Q: What surface of the target does the binder cover?

A: A largely hydrophobic patch of helices and neighbouring loops on a peroxiredoxin-like family protein from Acinetobacter. The binder, a 78-residue minibinder, lays two helices across it.

Q: Here is the target: MRLKQGNKGPNFELPDITGIQVNLDDYKGQKILVSFQRFAGCPFCNLRLHQMITRFPQWQEDLAVLVIFDSTLENLQQHANEHKPPFPVLADEKNTAYQDYGVEYSWLGVLKGSICRFPTMIKALAKGYVPKSLSGKKDTMPASFLIDEDGIIQVSYYGQDEGDYIPFDIIESFIQK

And the starting binder: DDDDDDEDDDEEEERVLRLLLYYFYEMAIEFYEYLKDLARNGDVNSDEYKALVEDYAAFLALFLAIVAAYIRSRARRQ

Folding the sequences together gives this model.
Amino acid sequence: MRLKQGNKGPNFELPDITGIQVNLDDYKGQKILVSFQRFAGCPFCNLRLHQMITRFPQWQEDLAVLVIFDSTLENLQQHANEHKPPFPVLADEKNTAYQDYGVEYSWLGVLKGSICRFPTMIKALAKGYVPKSLSGKKDTMPASFLIDEDGIIQVSYYGQDEGDYIPFDIIESFIQK
Amino acid sequence: DDDDDDEDDDEEEERVLRLLLYYFYEMAIEFYEYLKDLARNGDVNSDEYKALVEDYAAFLALFLAIVAAYIRSRARRQ
């Protein structure tokens, strides 16, 4: 079931790519972006991760960022370590946080994104965001949650296709609140 | 000076097309397995299943277009 503004962000404790366990409740007192990605080899996910890394210096004093992938920790390390992300990148092997946040799965969404965002996929591949292994569920849709200092969701964004991520201007407006 | 740019562009195009072929082939296999699992669970007559089969056909059409583009790219480099 989708979450909405006013719901408490469900807690999770998940390993990041450095091996540290990260607990969402430890971030109370800060504004938080929780970003659910698809599988680690997805070109759209890697392009988005790069974009977030590029923007993060502008956000880091006002926003904690947690990025979650549908993969094993070992598979995620193989794909994500090259990005050297300045924020936690977490593996949810059991998809427990995906279920708790109501992340959706849609092959129609994959088809729609593949057609409507084909130039974006080309750009990602040309930049070298290439799949090394395609493990994990392939029909996962992205989803993002902006959580306030009290742990309450203020924006929930459920992507309608494989490349439909929360617009950056929504994140940046949330920071200013 | 600029003659090398044309050959580099063709090699890059072919590399990107190979990666697209790899990606879409793997996705097509996963989509097919999803449909097969739905069929095994007795849902083949629903409007939802029939729509997914049409979506899969569209996905295969996209894959075949990439195959054709790759074949043309290879022929141009010969």
């Amino acid at each position: 079931m989708r979450l909405k503004q006013g719901n408490k962000g469900p807690n999770f404790e998940l390993p990041d790519i450095t091996g540290i366990q990260v607990n969402l409740d430890d971030y109370k007192g800060q504004k938080i972006l929780v970003s659910f990605q698809r599988f680690a080899g997805c070109p759209f996910c890697n392009l988005r991760l790069h974009q977030m890394i590029t923007r993060f210096p502008q956000w880091q004093e006002d926003l904690a960022v947690l990025v979650i992938f549908d993969s094993t920790l070992e598979n995620l390390q193989q794909h994500a370590n090259e990005h050297k992300p300045p924020f936690p990148v977490l593996a949810d092997e059991k998809n427990t946080a995906y279920q708790d946040y109501g992340v959706e799965y849609s092959w129609l969404g994959v088809l729609k994104g593949s057609i409507c965002r084909f130039p974006t996929m080309i750009k990602a591949l040309a930049k070298g965001y290439v799949p090394k292994s395609l493990s994990g569920k392939k029909d996962t849709m992205p989803a993002s949650f902006l959580i306030d200092e009290d742990g309450i969701i203020q924006v929930s964004y459920y992507g309608q296709d494989e490349g439909d991520y929360i617009p950056f201007d929504i994140i940046e407006s949330f920071i200013q609140k | 000076d600029d003659d090398d740019d044309d050959e580099d562009d063709d090699e890059e195009e072919e590399r990107v097309l190979r990666l697209l072929l790899y990606y879409f082939y793997e996705m097509a296999i996963e989509f097919y397995e999803y449909l097969k699992d739905l069929a095994r669970n007795g849902d083949v007559n629903s409007d939802e299943y029939k729509a997914l089969v049409e979506d899969y056909a569209a996905f295969l059409a996209l894959f075949l277009a990439i195959v054709a583009a790759y074949i043309r790219s290879r022929a141009r480099r010969q």

How firm is the evidence?

A: The structures and binding effects may be plausible, but all are computed rather than measured. Each mutant carries substitutions in the binder and is compared with the template, the best design so far.

Q: Give a verdict on Arg15 to Ala, Tyr23 to Glu and Phe24 to Trp: tighter, looser or the same?

A: Far looser, by prediction, with no reliable placement. In the template, Tyr23 meets target Phe39, Pro43 and Met121 and hydrogen-bonds to Glu162, so a glutamate there may lose packing and face a like charge.

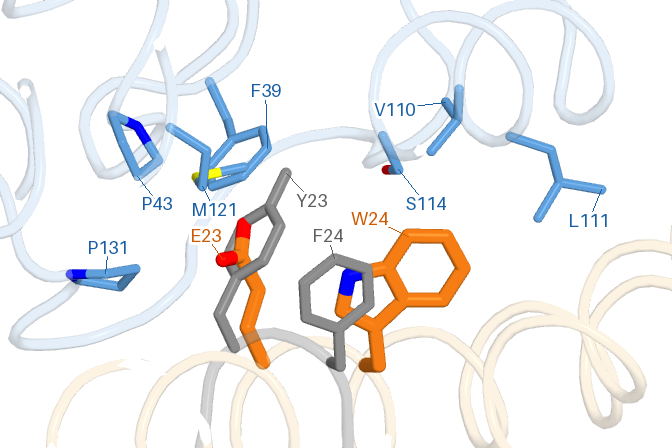
Tyr23 to Glu and Phe24 to Trp near target Phe39, Pro43 and Met121, with old side chains gray, new ones orange and target residues blue. Dashes in these pictures mark polar contacts in a single prediction; only those that persist from model to model count as bonds in the text.

Q: Do Val16 to Met and Met27 to Tyr help or hurt?

A: They are predicted to hurt. Met16 adds target Ile122, while Tyr27 gains a hydrogen bond to target Arg38 but leaves Trp107. Binder Leu19, Leu20 and Tyr22 also lose hydrophobic contacts, which may outweigh the gains.

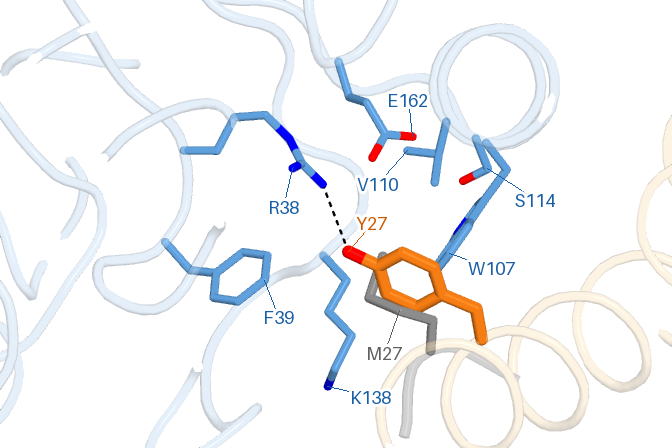
Met27 to Tyr near target Arg38, Trp107 and Lys138.

Q: What do Arg15 to Tyr, Tyr22 to Phe and Glu26 to Tyr do to the complex?

A: They weaken it greatly in the model, leaving its arrangement uncertain. Tyr22 and Glu26 originally touch target Leu134 in a loop. A ring at 26 might crowd that loop, but the cause is unresolved.

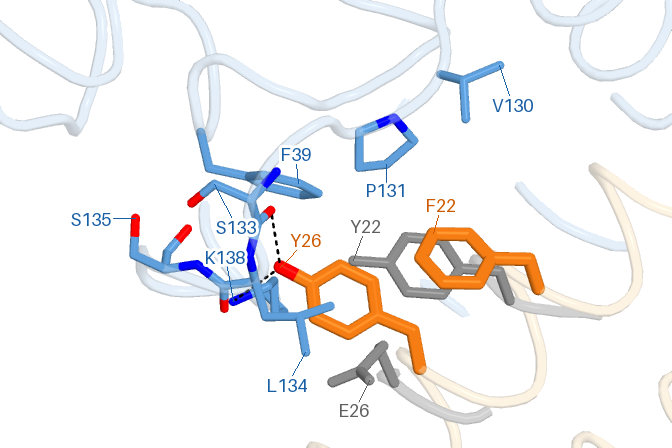
Tyr22 to Phe and Glu26 to Tyr near target Pro131 and Leu134.

Q: Would Leu20 to Tyr, Met27 to Gln and Asp55 to Val be an upgrade?

A: No, a large predicted downgrade, with no dependable docking. Leu20 sits among target Phe118, Met121, Ile122 and Leu125, an oily site that may not accommodate tyrosine's bulk and hydroxyl.

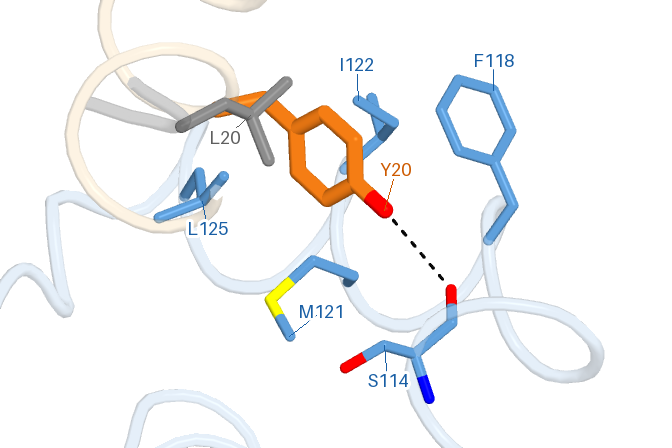
Leu20 to Tyr near target Phe118, Met121, Ile122 and Leu125.

Q: Tighter or looser with Tyr23 to Glu, Phe31 to Leu and Asp55 to Asn?

A: Much looser is the prediction, and the binder's position is unclear. Phe31 and Asp55 originally touch target Trp107 and Leu111. Glu23 recurs with different companions, making it a suspect without isolating it.

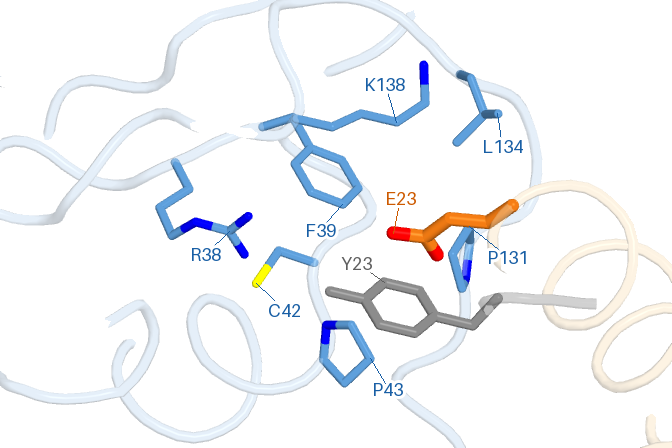
Tyr23 to Glu near target Phe39 and Pro43.

Q: Do Leu20 to Arg, Glu26 to Lys and Tyr34 to Phe help?

A: They hurt badly in the model, which finds no convincing fit. Arg20 would put a charge into the oily site, and Lys26 might repel target Lys138. Phe34 at least retains a ring to offer target Trp107.

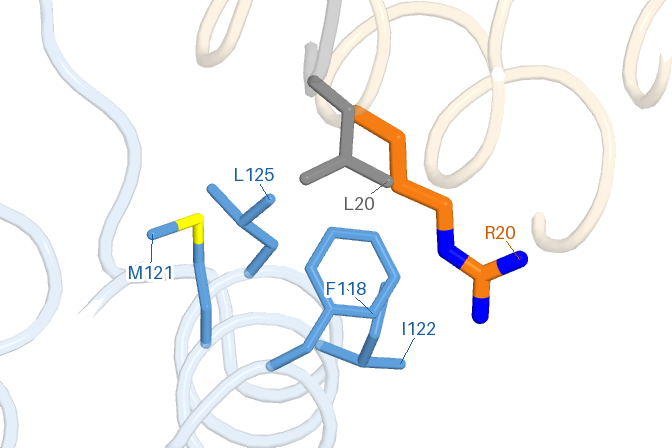
Leu20 to Arg, overlaid on the template's pose, near target Phe118, Met121 and Leu125.

Q: How do Val16 to Met, Phe24 to Leu and Glu30 to Gln affect the complex's strength?

A: They are expected to weaken it sharply, and no trustworthy structure emerges. The changes remove a ring lying against target Phe118 and Met121, and a negative charge beside target Lys138. Either could matter, as could the longer Met16.

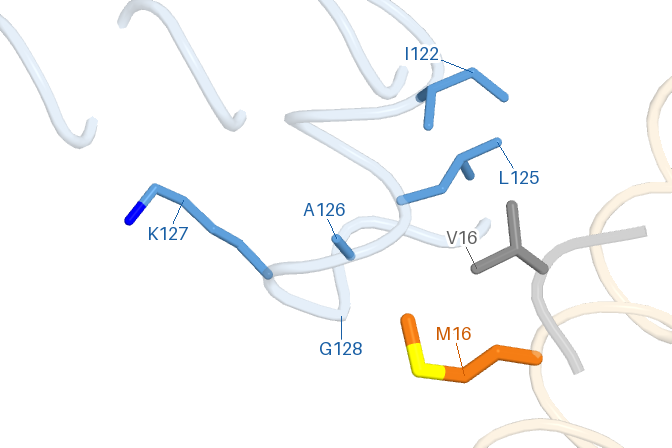
Val16 to Met near target Ile122, Leu125 and Ala126.

Q: Suppose someone swaps Tyr22 to Val, Tyr23 to Lys and Phe31 to Val. An upgrade?

A: No, a steep computed downgrade, without a settled binding mode. Rings that cover target Pro131, Phe39 and Trp107 vanish together, probably sacrificing much hydrophobic packing.

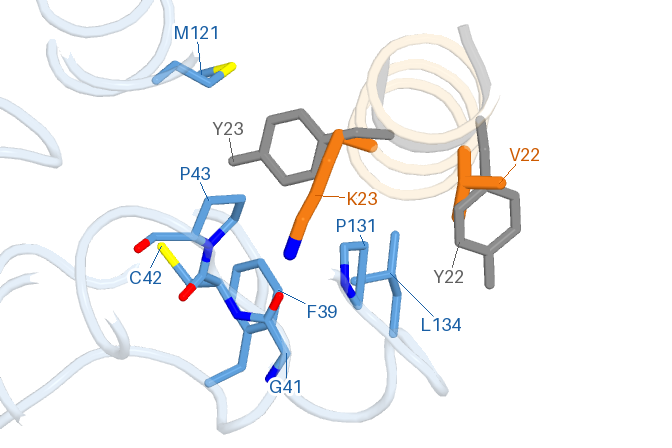
Tyr23 to Lys and Tyr22 to Val, overlaid on the template's pose, near target Phe39, Pro43 and Pro131.

Q: Your verdict on Glu12 to Asp, Val16 to Glu and Glu30 to Ala?

A: Far looser, the model says, and it cannot place the binder reliably. Val16 rests against target Leu125 and Ala126, probably poor company for a charge. Ala30 also gives up the long side chain that reaches target Trp107 and Lys138.

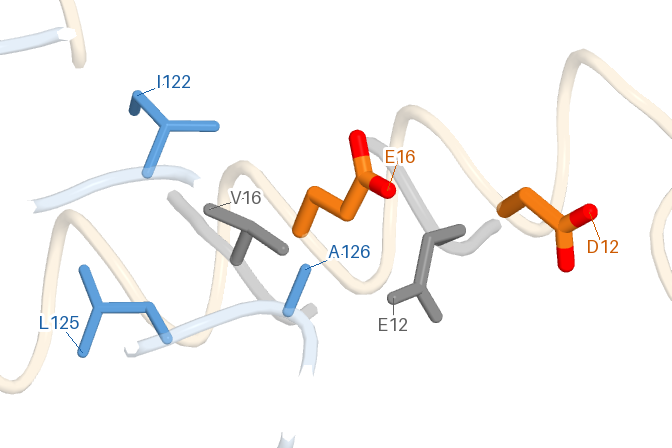
Val16 to Glu and Glu12 to Asp near target Leu125 and Ala126.

Q: Do Phe24 to Asn, Met27 to Arg and Glu30 to Gly help or hurt?

A: They hurt, by prediction. Arg27 forms a salt bridge with target Glu162 and a hydrogen bond to Ser114. But Asn24 only grazes target Met121, and Gly30 loses its hold on the target. The polar gains apparently cannot repay the lost packing, and glycine may also destabilize the helix.

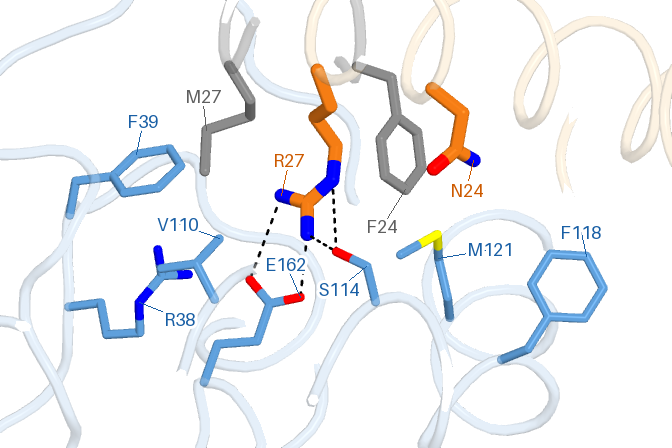
Met27 to Arg and Phe24 to Asn near target Ser114, Met121 and Glu162.

Q: What do Asp8 to Ala, Phe24 to Tyr and Phe63 to Tyr do to the complex?

A: They strengthen it in the model, and this mutant becomes the template. The contacts don't explain why: positions 8 and 63 have no lasting target partner, and Tyr24 keeps target Ser114 and Met121 while losing Phe118.

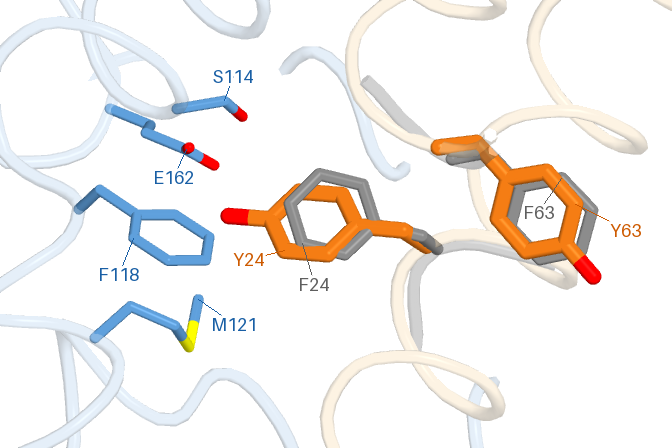
Phe24 to Tyr and Phe63 to Tyr, with target Ser114, Phe118 and Met121.

Q: Would Tyr22 to Leu, Tyr23 to Met and Glu26 to Gln be an upgrade?

A: No, a large predicted downgrade. Leu22 lets go of target Pro131 and Leu134. Met23 keeps target Pro43 and Met121 but loses Phe39 and Leu134, which Gln26 still touches. Hydrophobicity alone seems a poor replacement for the broad rings.

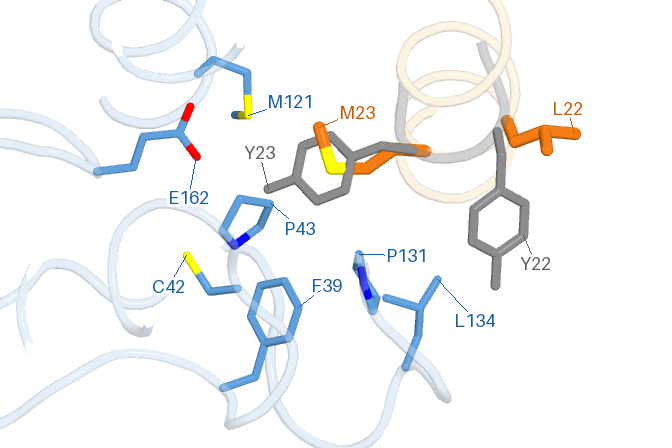
Tyr23 to Met and Tyr22 to Leu near target Phe39, Pro43 and Pro131.

Q: Phe31 to Ser and Ala58 to Arg: tighter, looser or the same?

A: Tighter, by prediction, so both carry forward. Ser31 keeps target Trp107 and adds Leu111, while Arg58 trades target Leu111 for Ile115. On the binder's second helix, Ala51 and Leu52 now reach target Leu108. That helix may be settling differently, though neither substitution can be credited alone.

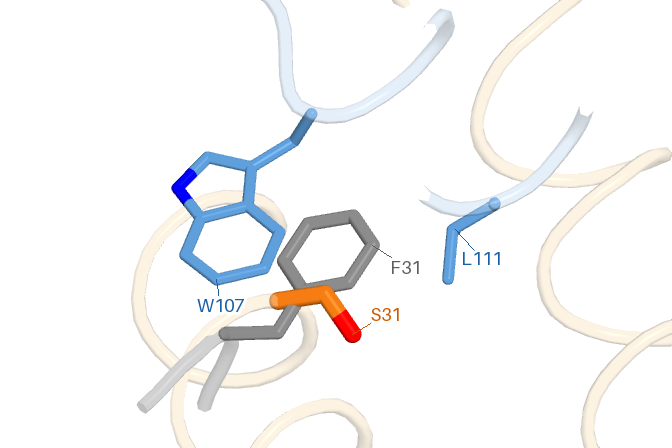
Phe31 to Ser near target Trp107 and Leu111.

Q: Do Ala28 to Leu, Asp55 to Leu and Val67 to Ile help or hurt?

A: They are predicted to help, and join the template. Asp55 touches only target Leu108, whereas Leu55 also reaches Leu111 and Lys112, plausibly a better match for those leucines. Leu28 and Ile67 make no persistent target contact but could contribute through the binder's own packing.

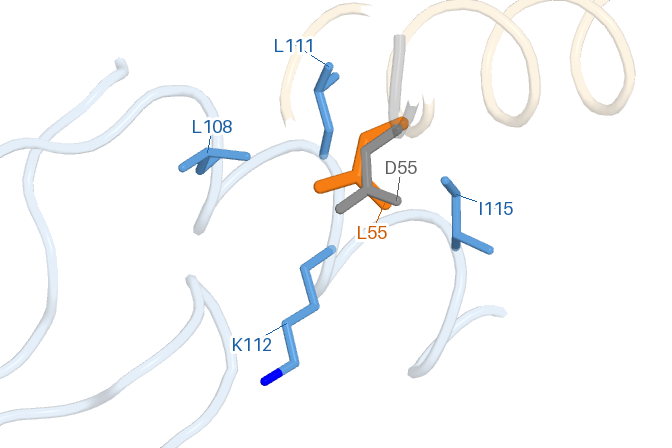
Asp55 to Leu near target Leu108, Leu111 and Lys112.

Q: What do Met27 to Ile and Arg74 to Gln do to the complex?

A: Nothing notable to its predicted strength, so the template stays. Ile27 keeps target Trp107 and Lys138 and adds Val110, suggesting another hydrophobic side chain can serve here. Position 74 stays off the interface.

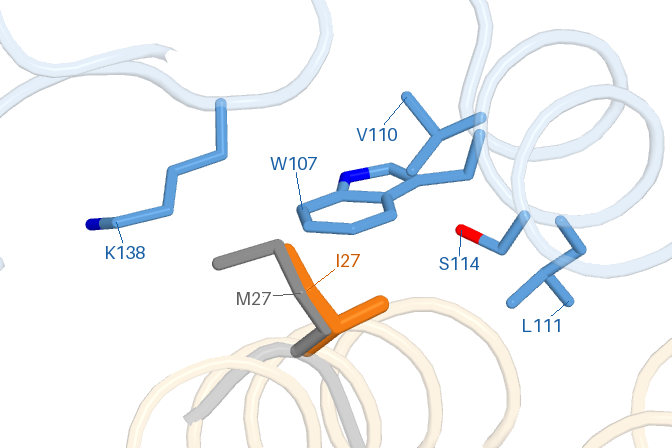
Met27 to Ile near target Trp107, Val110 and Lys138.

Q: Suppose someone swaps Glu12 to Phe, Leu19 to Phe and Glu26 to Asn. An upgrade?

A: No, a computed downgrade. Phe12 leans on target Ala126, but binder Val16 loses that contact, and Tyr22 loses target Val130. Phe19 and Asn26 keep their predecessors' partners. The added bulk may merely displace existing packing.

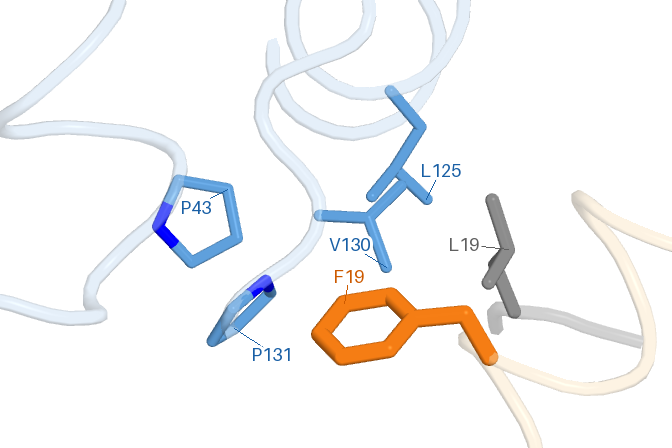
Leu19 to Phe near target Leu125 and Val130.

Q: Which design comes out best?

A: The one combining Ala8, Tyr24, Leu28, Ser31, Leu55, Arg58, Tyr63 and Ile67. It is predicted to bind far better than the start, with a confidently modelled interface.

Its sequence is: DDDDDDEADDEEEERVLRLLLYYYYEMLIESYEYLKDLARNGDVNSDEYKALVELYARFLALYLAIIAAYIRSRARRQ

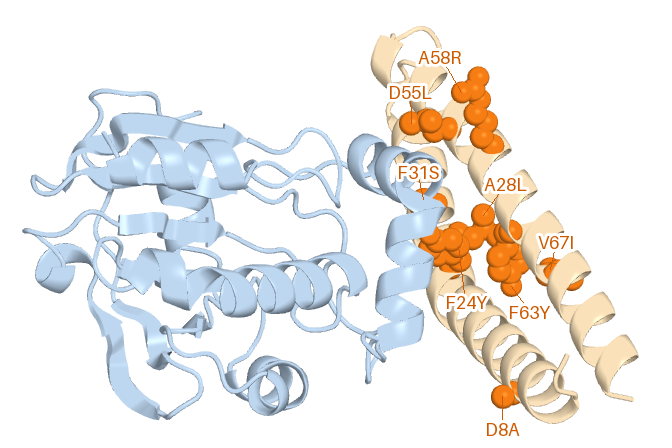
The final complex, with the target pale blue, the binder pale orange and side chains that differ from the start as orange spheres.

Q: So what does this target want from a binder?

A: The predictions favor broad hydrophobic coverage, though substitutions always come in groups, so individual preferences are inferences. On the first helix, they favor aliphatic residues at 16, 19 and 20 against the target's Phe118 to Val130 stretch, and tyrosines at 22, 23 and 24 against target Pro131, Phe39 and Met121. In the final model, Tyr22 and Tyr24 also hydrogen-bond to the target backbone. Met or Ile suits 27, Glu30 pairs with target Lys138, and Ser31 and Tyr34 meet target Trp107.

On the second helix, they favor leucines at 52 and 55 against target Leu108, a long Arg58 reaching target Ile115, and hydrophobic residues at 59, 62 and 66 covering target Leu111 and Phe118.

They disfavor charges at 16, 20 and 23, losing the rings at 22 to 24, and trading hydrophobic packing for a new polar bond.